# Mutating a helical minibinder against a SLOG family protein

A protein surface that mixes charged side chains, nonpolar patches and exposed backbone poses a chemical problem: a binder must bury nonpolar atoms while replacing the hydrogen bonds that polar groups make with water. Here that surface belongs to a SLOG family protein from Hyphomicrobiales. All structures and outcomes below come from computation, not from measurement.

Target sequence: MVRRVARATEEDMQRNAKQSTPDAGFRIAIIGSRTFSNTKLLTNIMDEHLDRATLIVSGGADGGDKMGARWARKNGLPTKIFEPDHKRYRHAYHHRNRLIVENCDLVVAFWDGRSTGTKYTIDYARKLGVDVRIVKF

Starting binder: SIERLERMAELILEKRRAWEALFDELERAASGATRAEIKKIRRAKRRADNIALGILQLAIEAAQ

The predicted pose of the binder on its target:
């Protein structure tokens, strides 16, 4: 049963790629500094990606993360949220940020140029060859 | 449960096949429509397909 479902999903993704999209799905992480509050800027930037986005990945933090999840909800997009696990990891925020990058095809980062958490995620995405779009605010 | 996730994925695939046929009918019924109106129909289909793919991906991951 699981194999049949996985095969059907692959066939749907391949069909979708033949029609208009280059790959089977396109996952976008929306992250940002906790001080980010410019809803118009986020909406304008993310609307550019709306025609290709299949899944929004977020960390669940205040600021850019939460606003990105709200944008996804407004547009009917499913979300995958990685919460830090302080019980399991000494550096729970870093671990959570690595999971975000490992589960997306593009990182859109709303960054004040100072937040170290956002910088960590940008640096890790570049290390893994994941595309990054930095939106300074 | 894995069984529930598999049934949901099958339902999503059935609905995707149905709305593909519906969008084909909408394009045929729009024979007098402007190019902008046809473009809106095709964009709506693409958006529906993308959302379904994202949900299916989540369901598959949860079943593993």
């Amino acid at each position: 049963m699981v194999r049949r479902v996985a095969r059907a999903t692959e066939e749907d993704m391949q069909r979708n790629a033949k029609q208009s999209t280059p790959d089977a799905g396109f996952r976008i992480a929306i992250i940002g500094s906790r001080t980010f509050s410019n809803t118009k800027l986020l909406t304008n930037i993310m609307d550019e990606h709306l025609d290709r986005a299949t899944l929004i990945v977020s960390g669940g933090a205040d600021g850019g993360d939460k606003m990105g999840a709200r944008w996804a909800r407004k547009n009917g997009l499913p979300t995958k949220i990685f919460e830090p696990d302080h019980k399991r990891y000494r550096h729970a925020y870093h671990h959570r940020n690595r999971l975000i990058v490992e589960n997306c095809d593009l990182v859109v980062a709303f960054w004040d140029g100072r937040s170290t958490g956002t910088k960590y995620t940008i640096d890790y995405a570049r290390k893994l060859g994941v595309d990054v779009r930095i939106v300074k605010f | 449960s894995i069984e529930r996730l598999e049934r949901m994925a099958e339902l999503i695939l059935e609905k995707r096949r149905a709305w593909e046929a519906l969008f084909d009918e909408l394009e045929r019924a729009a024979s007098g429509a402007t190019r902008a109106e046809i473009k809106k129909i095709r964009r709506a289909k693409r958006r529906a397909d993308n959302i379904a793919l994202g949900i299916l991906q989540l369901a598959i991951e949860a079943a593993q």

The 64-residue binder initially lays helix 1 against the target's N-terminal segment and helix 2 mainly against strands and loops around target T54 and P78. Each variant is made from the parent, the best design so far. Residues belong to the binder unless labelled as the target's.

## E6D/E10D/R47Q/I60A

With the parent as the baseline, E6D/E10D/R47Q/I60A lowers predicted affinity. In the parent, E6 rests against target M1, V2 and V5 and hydrogen-bonds to the target V2 backbone. R47 lies against target L50 and bonds to the target N75 backbone, while E10 and I60 only graze the surface. Shorter side chains may miss these bonds, but the variant has no reliable pose to confirm it.

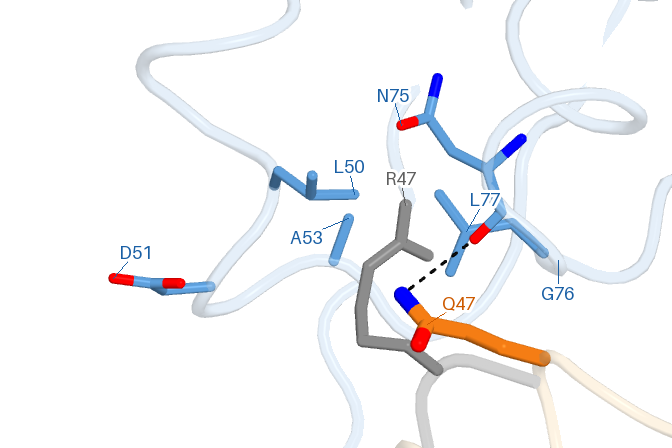
R47Q near target L50, D51 and N75, with the old side chain gray, the new one orange and target residues blue. These views use one predicted model apiece and draw its polar contacts as dashes; the description keeps to bonds found in a majority of the models.

## L58F

For this binder, L58F is predicted to hinder binding. L58, on helix 2, fits against target strand residues L55 and K80, and the variant cannot be placed with confidence. Phenylalanine is also nonpolar, so the difficulty is probably its larger, rigid ring.

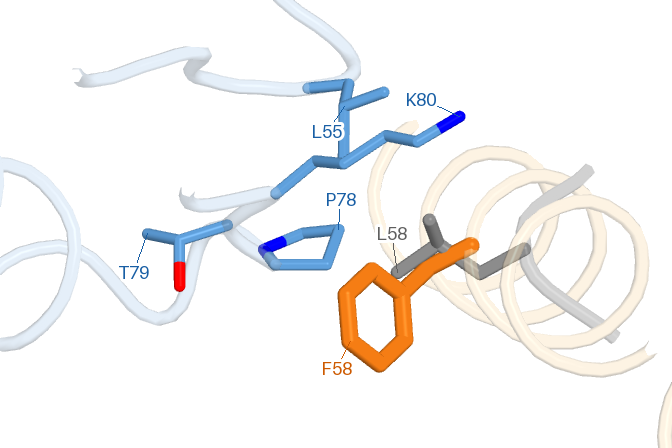
L58F laid onto the parent's pose, beside target L55 and K80.

## E6D/I55V/L58M

In terms of modelled binding, E6D/I55V/L58M is a step backward. It shortens the hydrogen-bonding E6, trims I55 where it meets target P78, and replaces branched L58 with a flexible chain. Any of these could loosen the fit, and no dependable pose emerges to distinguish them.

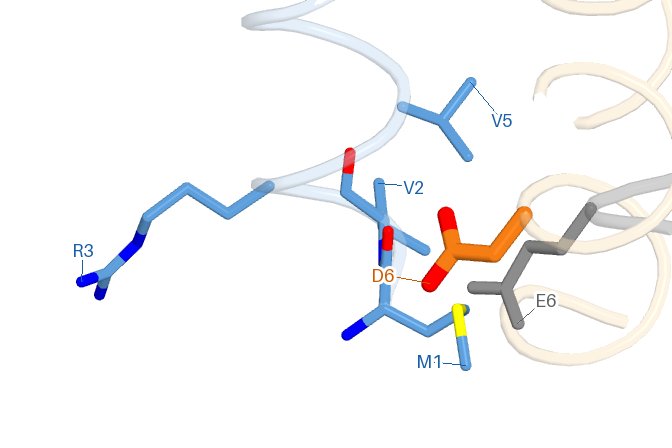
E6D laid onto the parent's pose, near target M1, V2 and V5.

## E20Q/D49T/I55L

Built from the parent, E20Q/D49T/I55L is predicted to be neither clearly stronger nor weaker. Positions 20 and 49 lose glancing contacts with target R15 and N16, while L53 gains contact with target T54. Leucine covers target P78 as isoleucine does, suggesting that either shape serves. The parent stays.

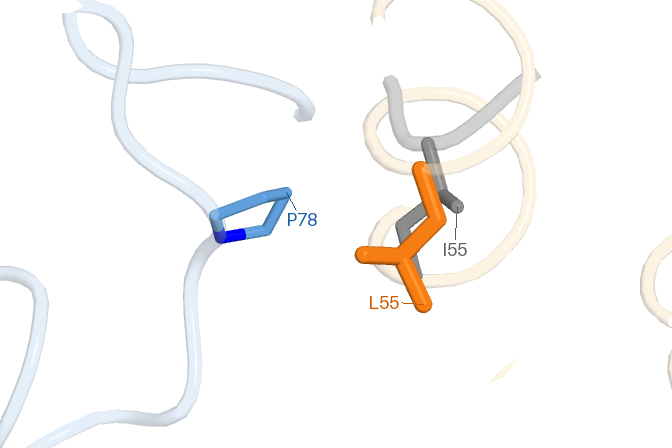
I55L beside target P78.

## A9V

Relative to the parent, A9V raises predicted affinity. Alanine on helix 1 scarcely reaches target V5, whereas valine settles against it. The two added methyl groups plausibly bury more nonpolar surface. This variant becomes the parent.

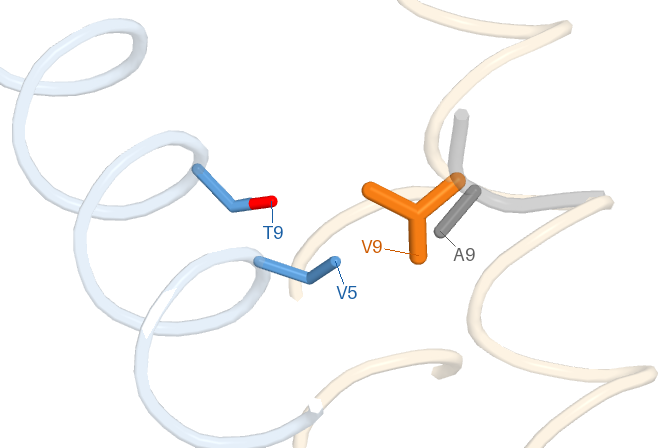
A9V near target V5 and T9.

## V9N/I51M/L56V/Q57S

V9N/I51M/L56V/Q57S greatly hinders computed binding. Asparagine puts a polar amide where V9 meets target V5. The other mutations alter I51 against target G76 and L77, L56 against target T9, and Q57 near target R27. Disturbed packing on both helices is a reasonable explanation, although the new arrangement is uncertain.

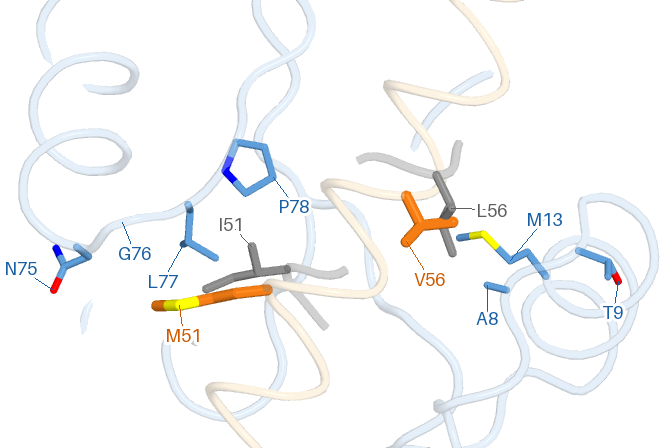
I51M and L56V near target T9, G76 and L77.

## I55Y

For predicted binding, I55Y is neither a gain nor a loss. Tyrosine keeps the contact with target P78, as aromatic rings often do with proline, but the binder shifts and E6 loses its packing against target V5. Position 55 appears to tolerate bulk. The mutation is not retained.

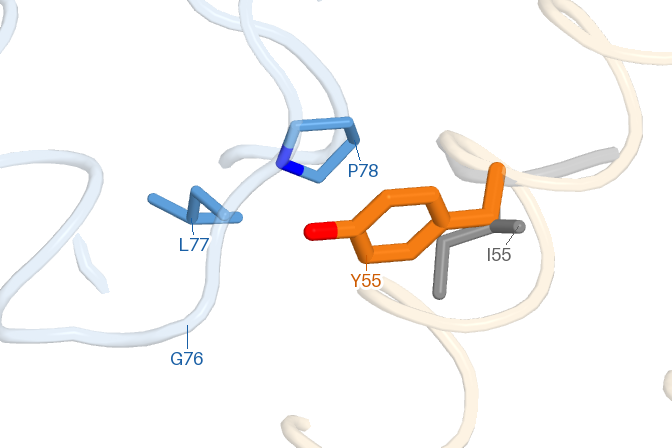
I55Y near target G76, L77 and P78, with the parent laid onto the new pose.

## E20R/G54N/E61R

The E20R/G54N/E61R variant is predicted to be a much weaker binder than its parent. E20 has no stable partner, but G54 lies close to target T54 and P78, and E61 forms a salt bridge with target K80. With no trustworthy pose, two causes remain plausible: asparagine crowds the space glycine leaves, or arginine repels the lysine.

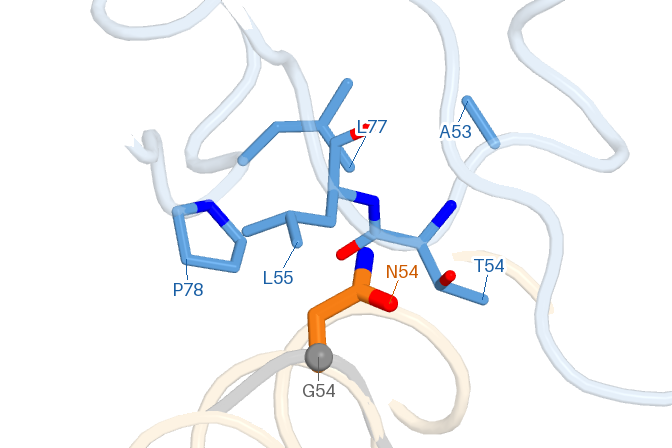
G54N laid onto the parent's pose, near target T54 and P78.

## Q57A

Against the parent baseline, Q57A raises computed affinity. Glutamine only brushes target R27, and alanine makes no lasting contact. The binder shifts, and E6 stops packing against target V5. These contacts do not explain the gain, though alanine may favor the helix or allow better seating. Q57A joins A9V in the parent.

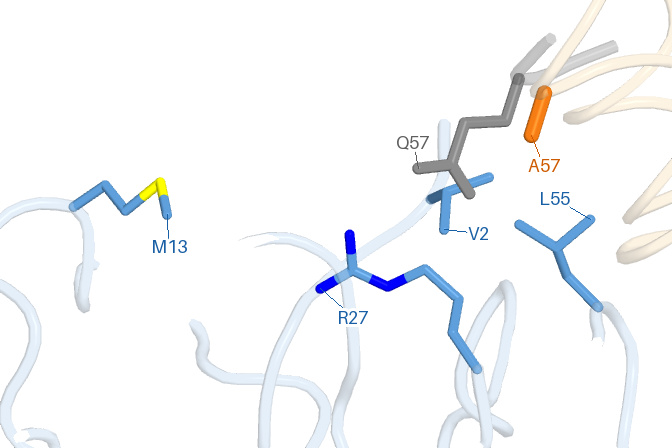
Q57A with target V2, M13, R27 and L55.

## I51P/G54E/E61D

For this binder, I51P/G54E/E61D is expected to hinder binding severely. Proline may distort helix 2 where I51 meets target G76 and L77. Glutamate adds bulk and charge at position 54, and aspartate shortens the reach toward target K80. The variant has no reliable placement, and the effects cannot be separated.

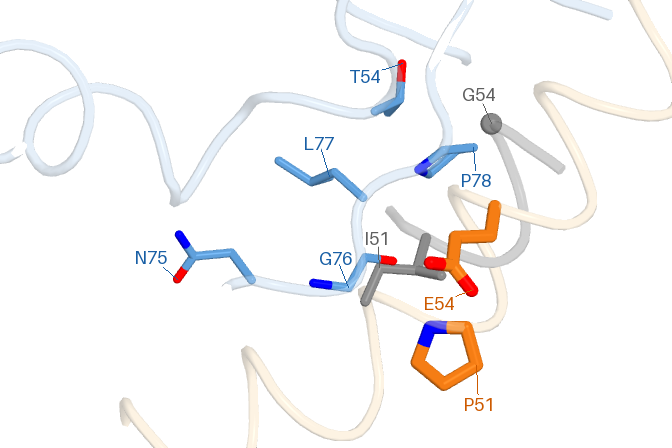
I51P and G54E laid onto the parent's pose, near target T54, G76, L77 and P78.

## L13H

In predicted binding, L13H is a step back from the parent. L13, on helix 1, now lies against target A24, whereas histidine meets target A8 in a shifted pose. R43 and R46 regain salt bridges to target D51 seen in the starting design. These evidently do not ensure improvement, and the contacts leave the loss unexplained.

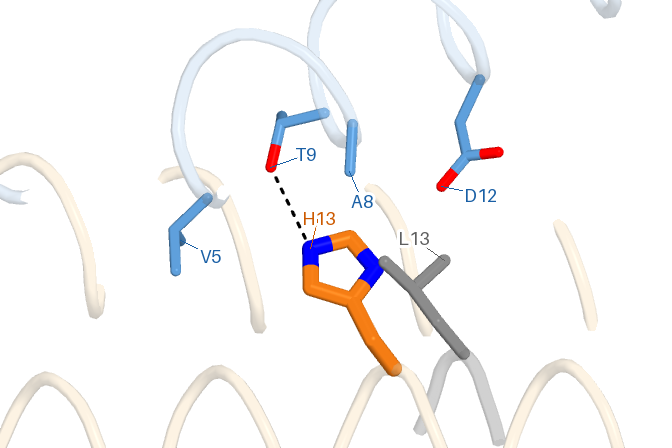
L13H near target A8 and D12, with the parent laid onto the new pose.

## R43K/L53F/G54V

Made from the parent, R43K/L53F/G54V is by far the weaker binder in the prediction. In the parent, R43 touches target D51 and L53 touches target A24; the variant's contacts are uncertain. This is another large loss involving G54, which suggests little room beside target T54 and P78, although that position never changes alone.

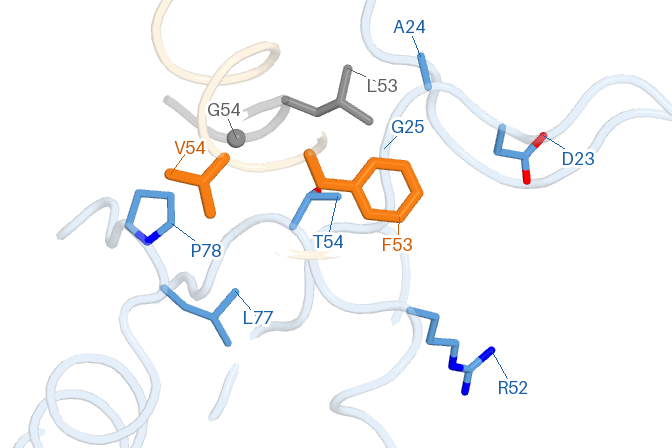
L53F and G54V laid onto the parent's pose, near target A24, T54 and P78.

## N50M/L53R/L58V

Compared with the parent, N50M/L53R/L58V sharply lowers predicted affinity. N50 hydrogen-bonds to the target D51 backbone and rests on target T54, and methionine's side chain cannot donate that bond. Arginine brings charge toward nonpolar target A24, while valine shortens position 58. No convincing pose results, and all three may contribute.

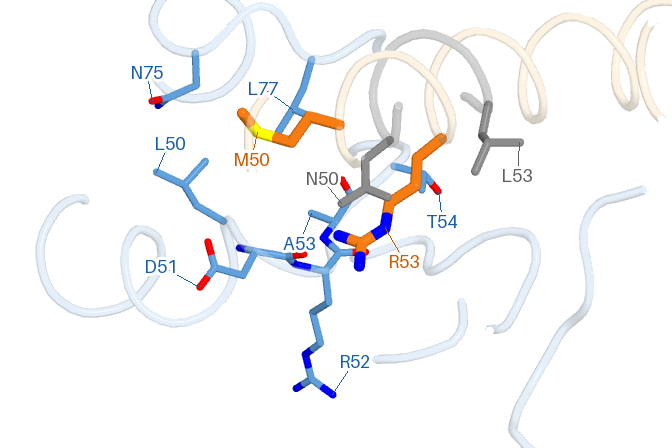
N50M and L53R laid onto the parent's pose, near target D51, R52 and T54.

## L13H/A44K/I51A/I55R

Together, L13H/A44K/I51A/I55R help modelled binding. In a shifted pose, H13 trades leucine's contact with target A24 for packing and a backbone hydrogen bond at target D23. R55 still covers target P78 and also bonds to the target G76 backbone, which suits arginine's long stem and polar tip. A51 only skims the loop that I51 rested on, K44 has no steady partner, and R47 gains a salt bridge to target D51.

Since L13H alone is unfavorable, its effect probably depends on its companions; perhaps the small A51 lets the binder reseat. All four mutations are carried forward.

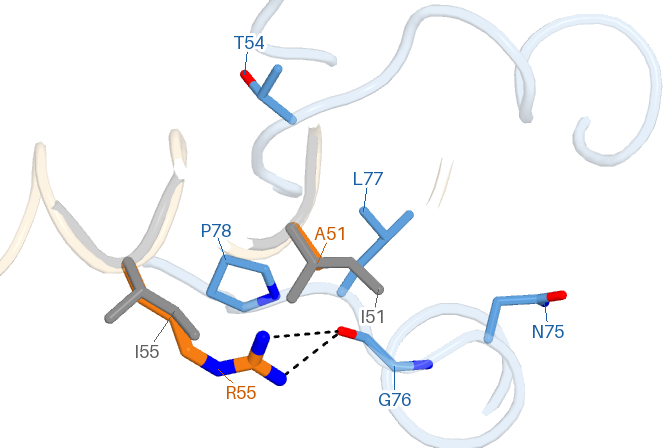
I51A and I55R beside target G76, L77 and P78.

## R43F/R47I/A51V

For computed binding, R43F/R47I/A51V is a step backward. F43 and I47 lie against target L50, F43 also touches target D51, and V51 meets target G76 and L77. However, the R47 salt bridge disappears, and in the shifted pose R55 loses its backbone bond. The added nonpolar contact apparently fails to repay these polar losses.

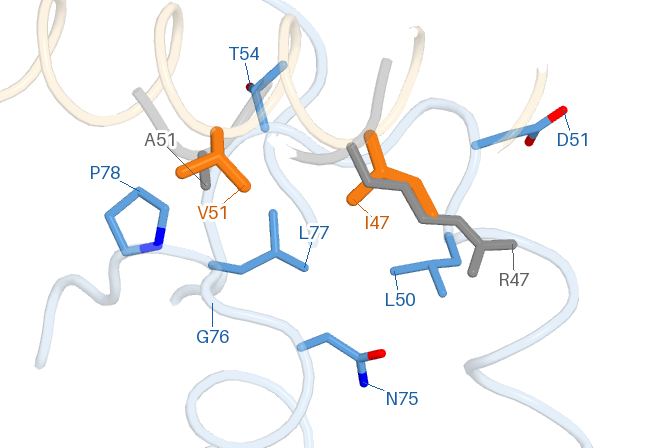
A51V and R47I near target L50, D51, G76 and L77.

## N50F

The N50F variant is expected to bind far more weakly than the parent. Phenylalanine removes the amide that bonds to the target D51 backbone and puts a large ring beside target T54, leaving no well-defined pose. As with methionine here, both the lost bond and the extra bulk may matter.

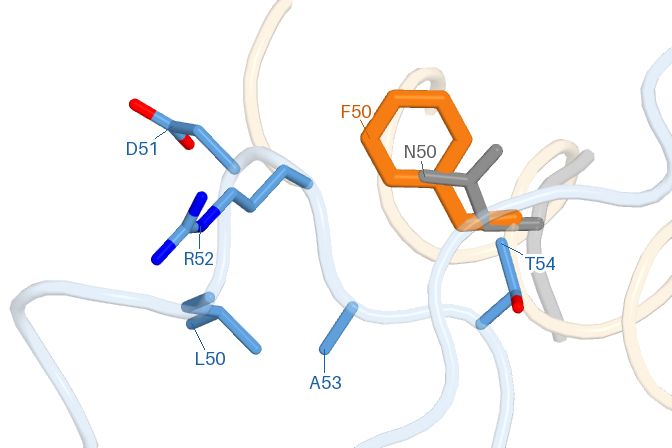
N50F near target D51, A53 and T54.

## E14A/L26K/K39E

With the parent as the baseline, E14A/L26K/K39E raises predicted affinity. Positions 14 and 26 on helix 1 and 39 on helix 2 make no persistent target contact before or after, so the interface offers no explanation. An indirect effect on the binder's fold or charge distribution is possible. All three mutations are kept.

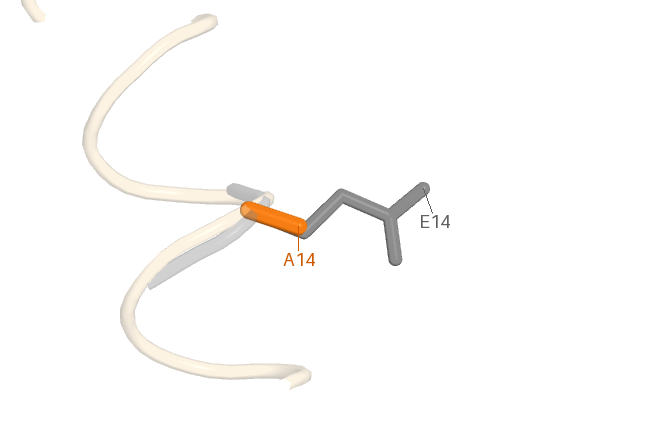
E14A, with the parent laid onto the new pose and no target residue close enough to draw.

## The final design

This last variant is the best overall and is predicted to bind far better than the start, with a confidently modelled interface. It carries A9V/L13H/E14A/L26K/K39E/A44K/I51A/I55R/Q57A.

Final binder: SIERLERMVELIHAKRRAWEALFDEKERAASGATRAEIEKIRRKKRRADNAALGRLALAIEAAQ

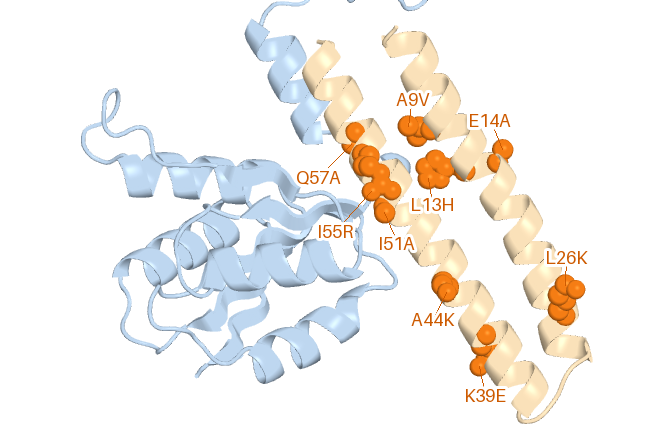
The final complex, with the target pale blue, the binder pale orange and side chains that differ from the start as orange spheres.

## What this target wants from a binder

The predictions favor hydrogen bonds to the target's backbone: a compact amide at position 50 for target D51, arginine at 55 for target G76, and histidine at 13 for target D23. The last two are favored as part of a set that includes alanine at 51. Complementary charges flank the helix 2 contacts, with R43 and R47 at target D51 and E61 at target K80.

Favored packing is modest in size, with leucine at 58 against target L55 and K80, while target P78 accepts several shapes at 55. Valine at 9 and alanine at 57 each improve predicted binding, although neither is a main contact in the final pose.

The predictions disfavor phenylalanine at 50 or 58. Less directly, through combined mutations, they also argue against replacing G54, putting proline in helix 2, shortening E61 or reversing its charge, and exchanging the arginines near target D51 for nonpolar residues.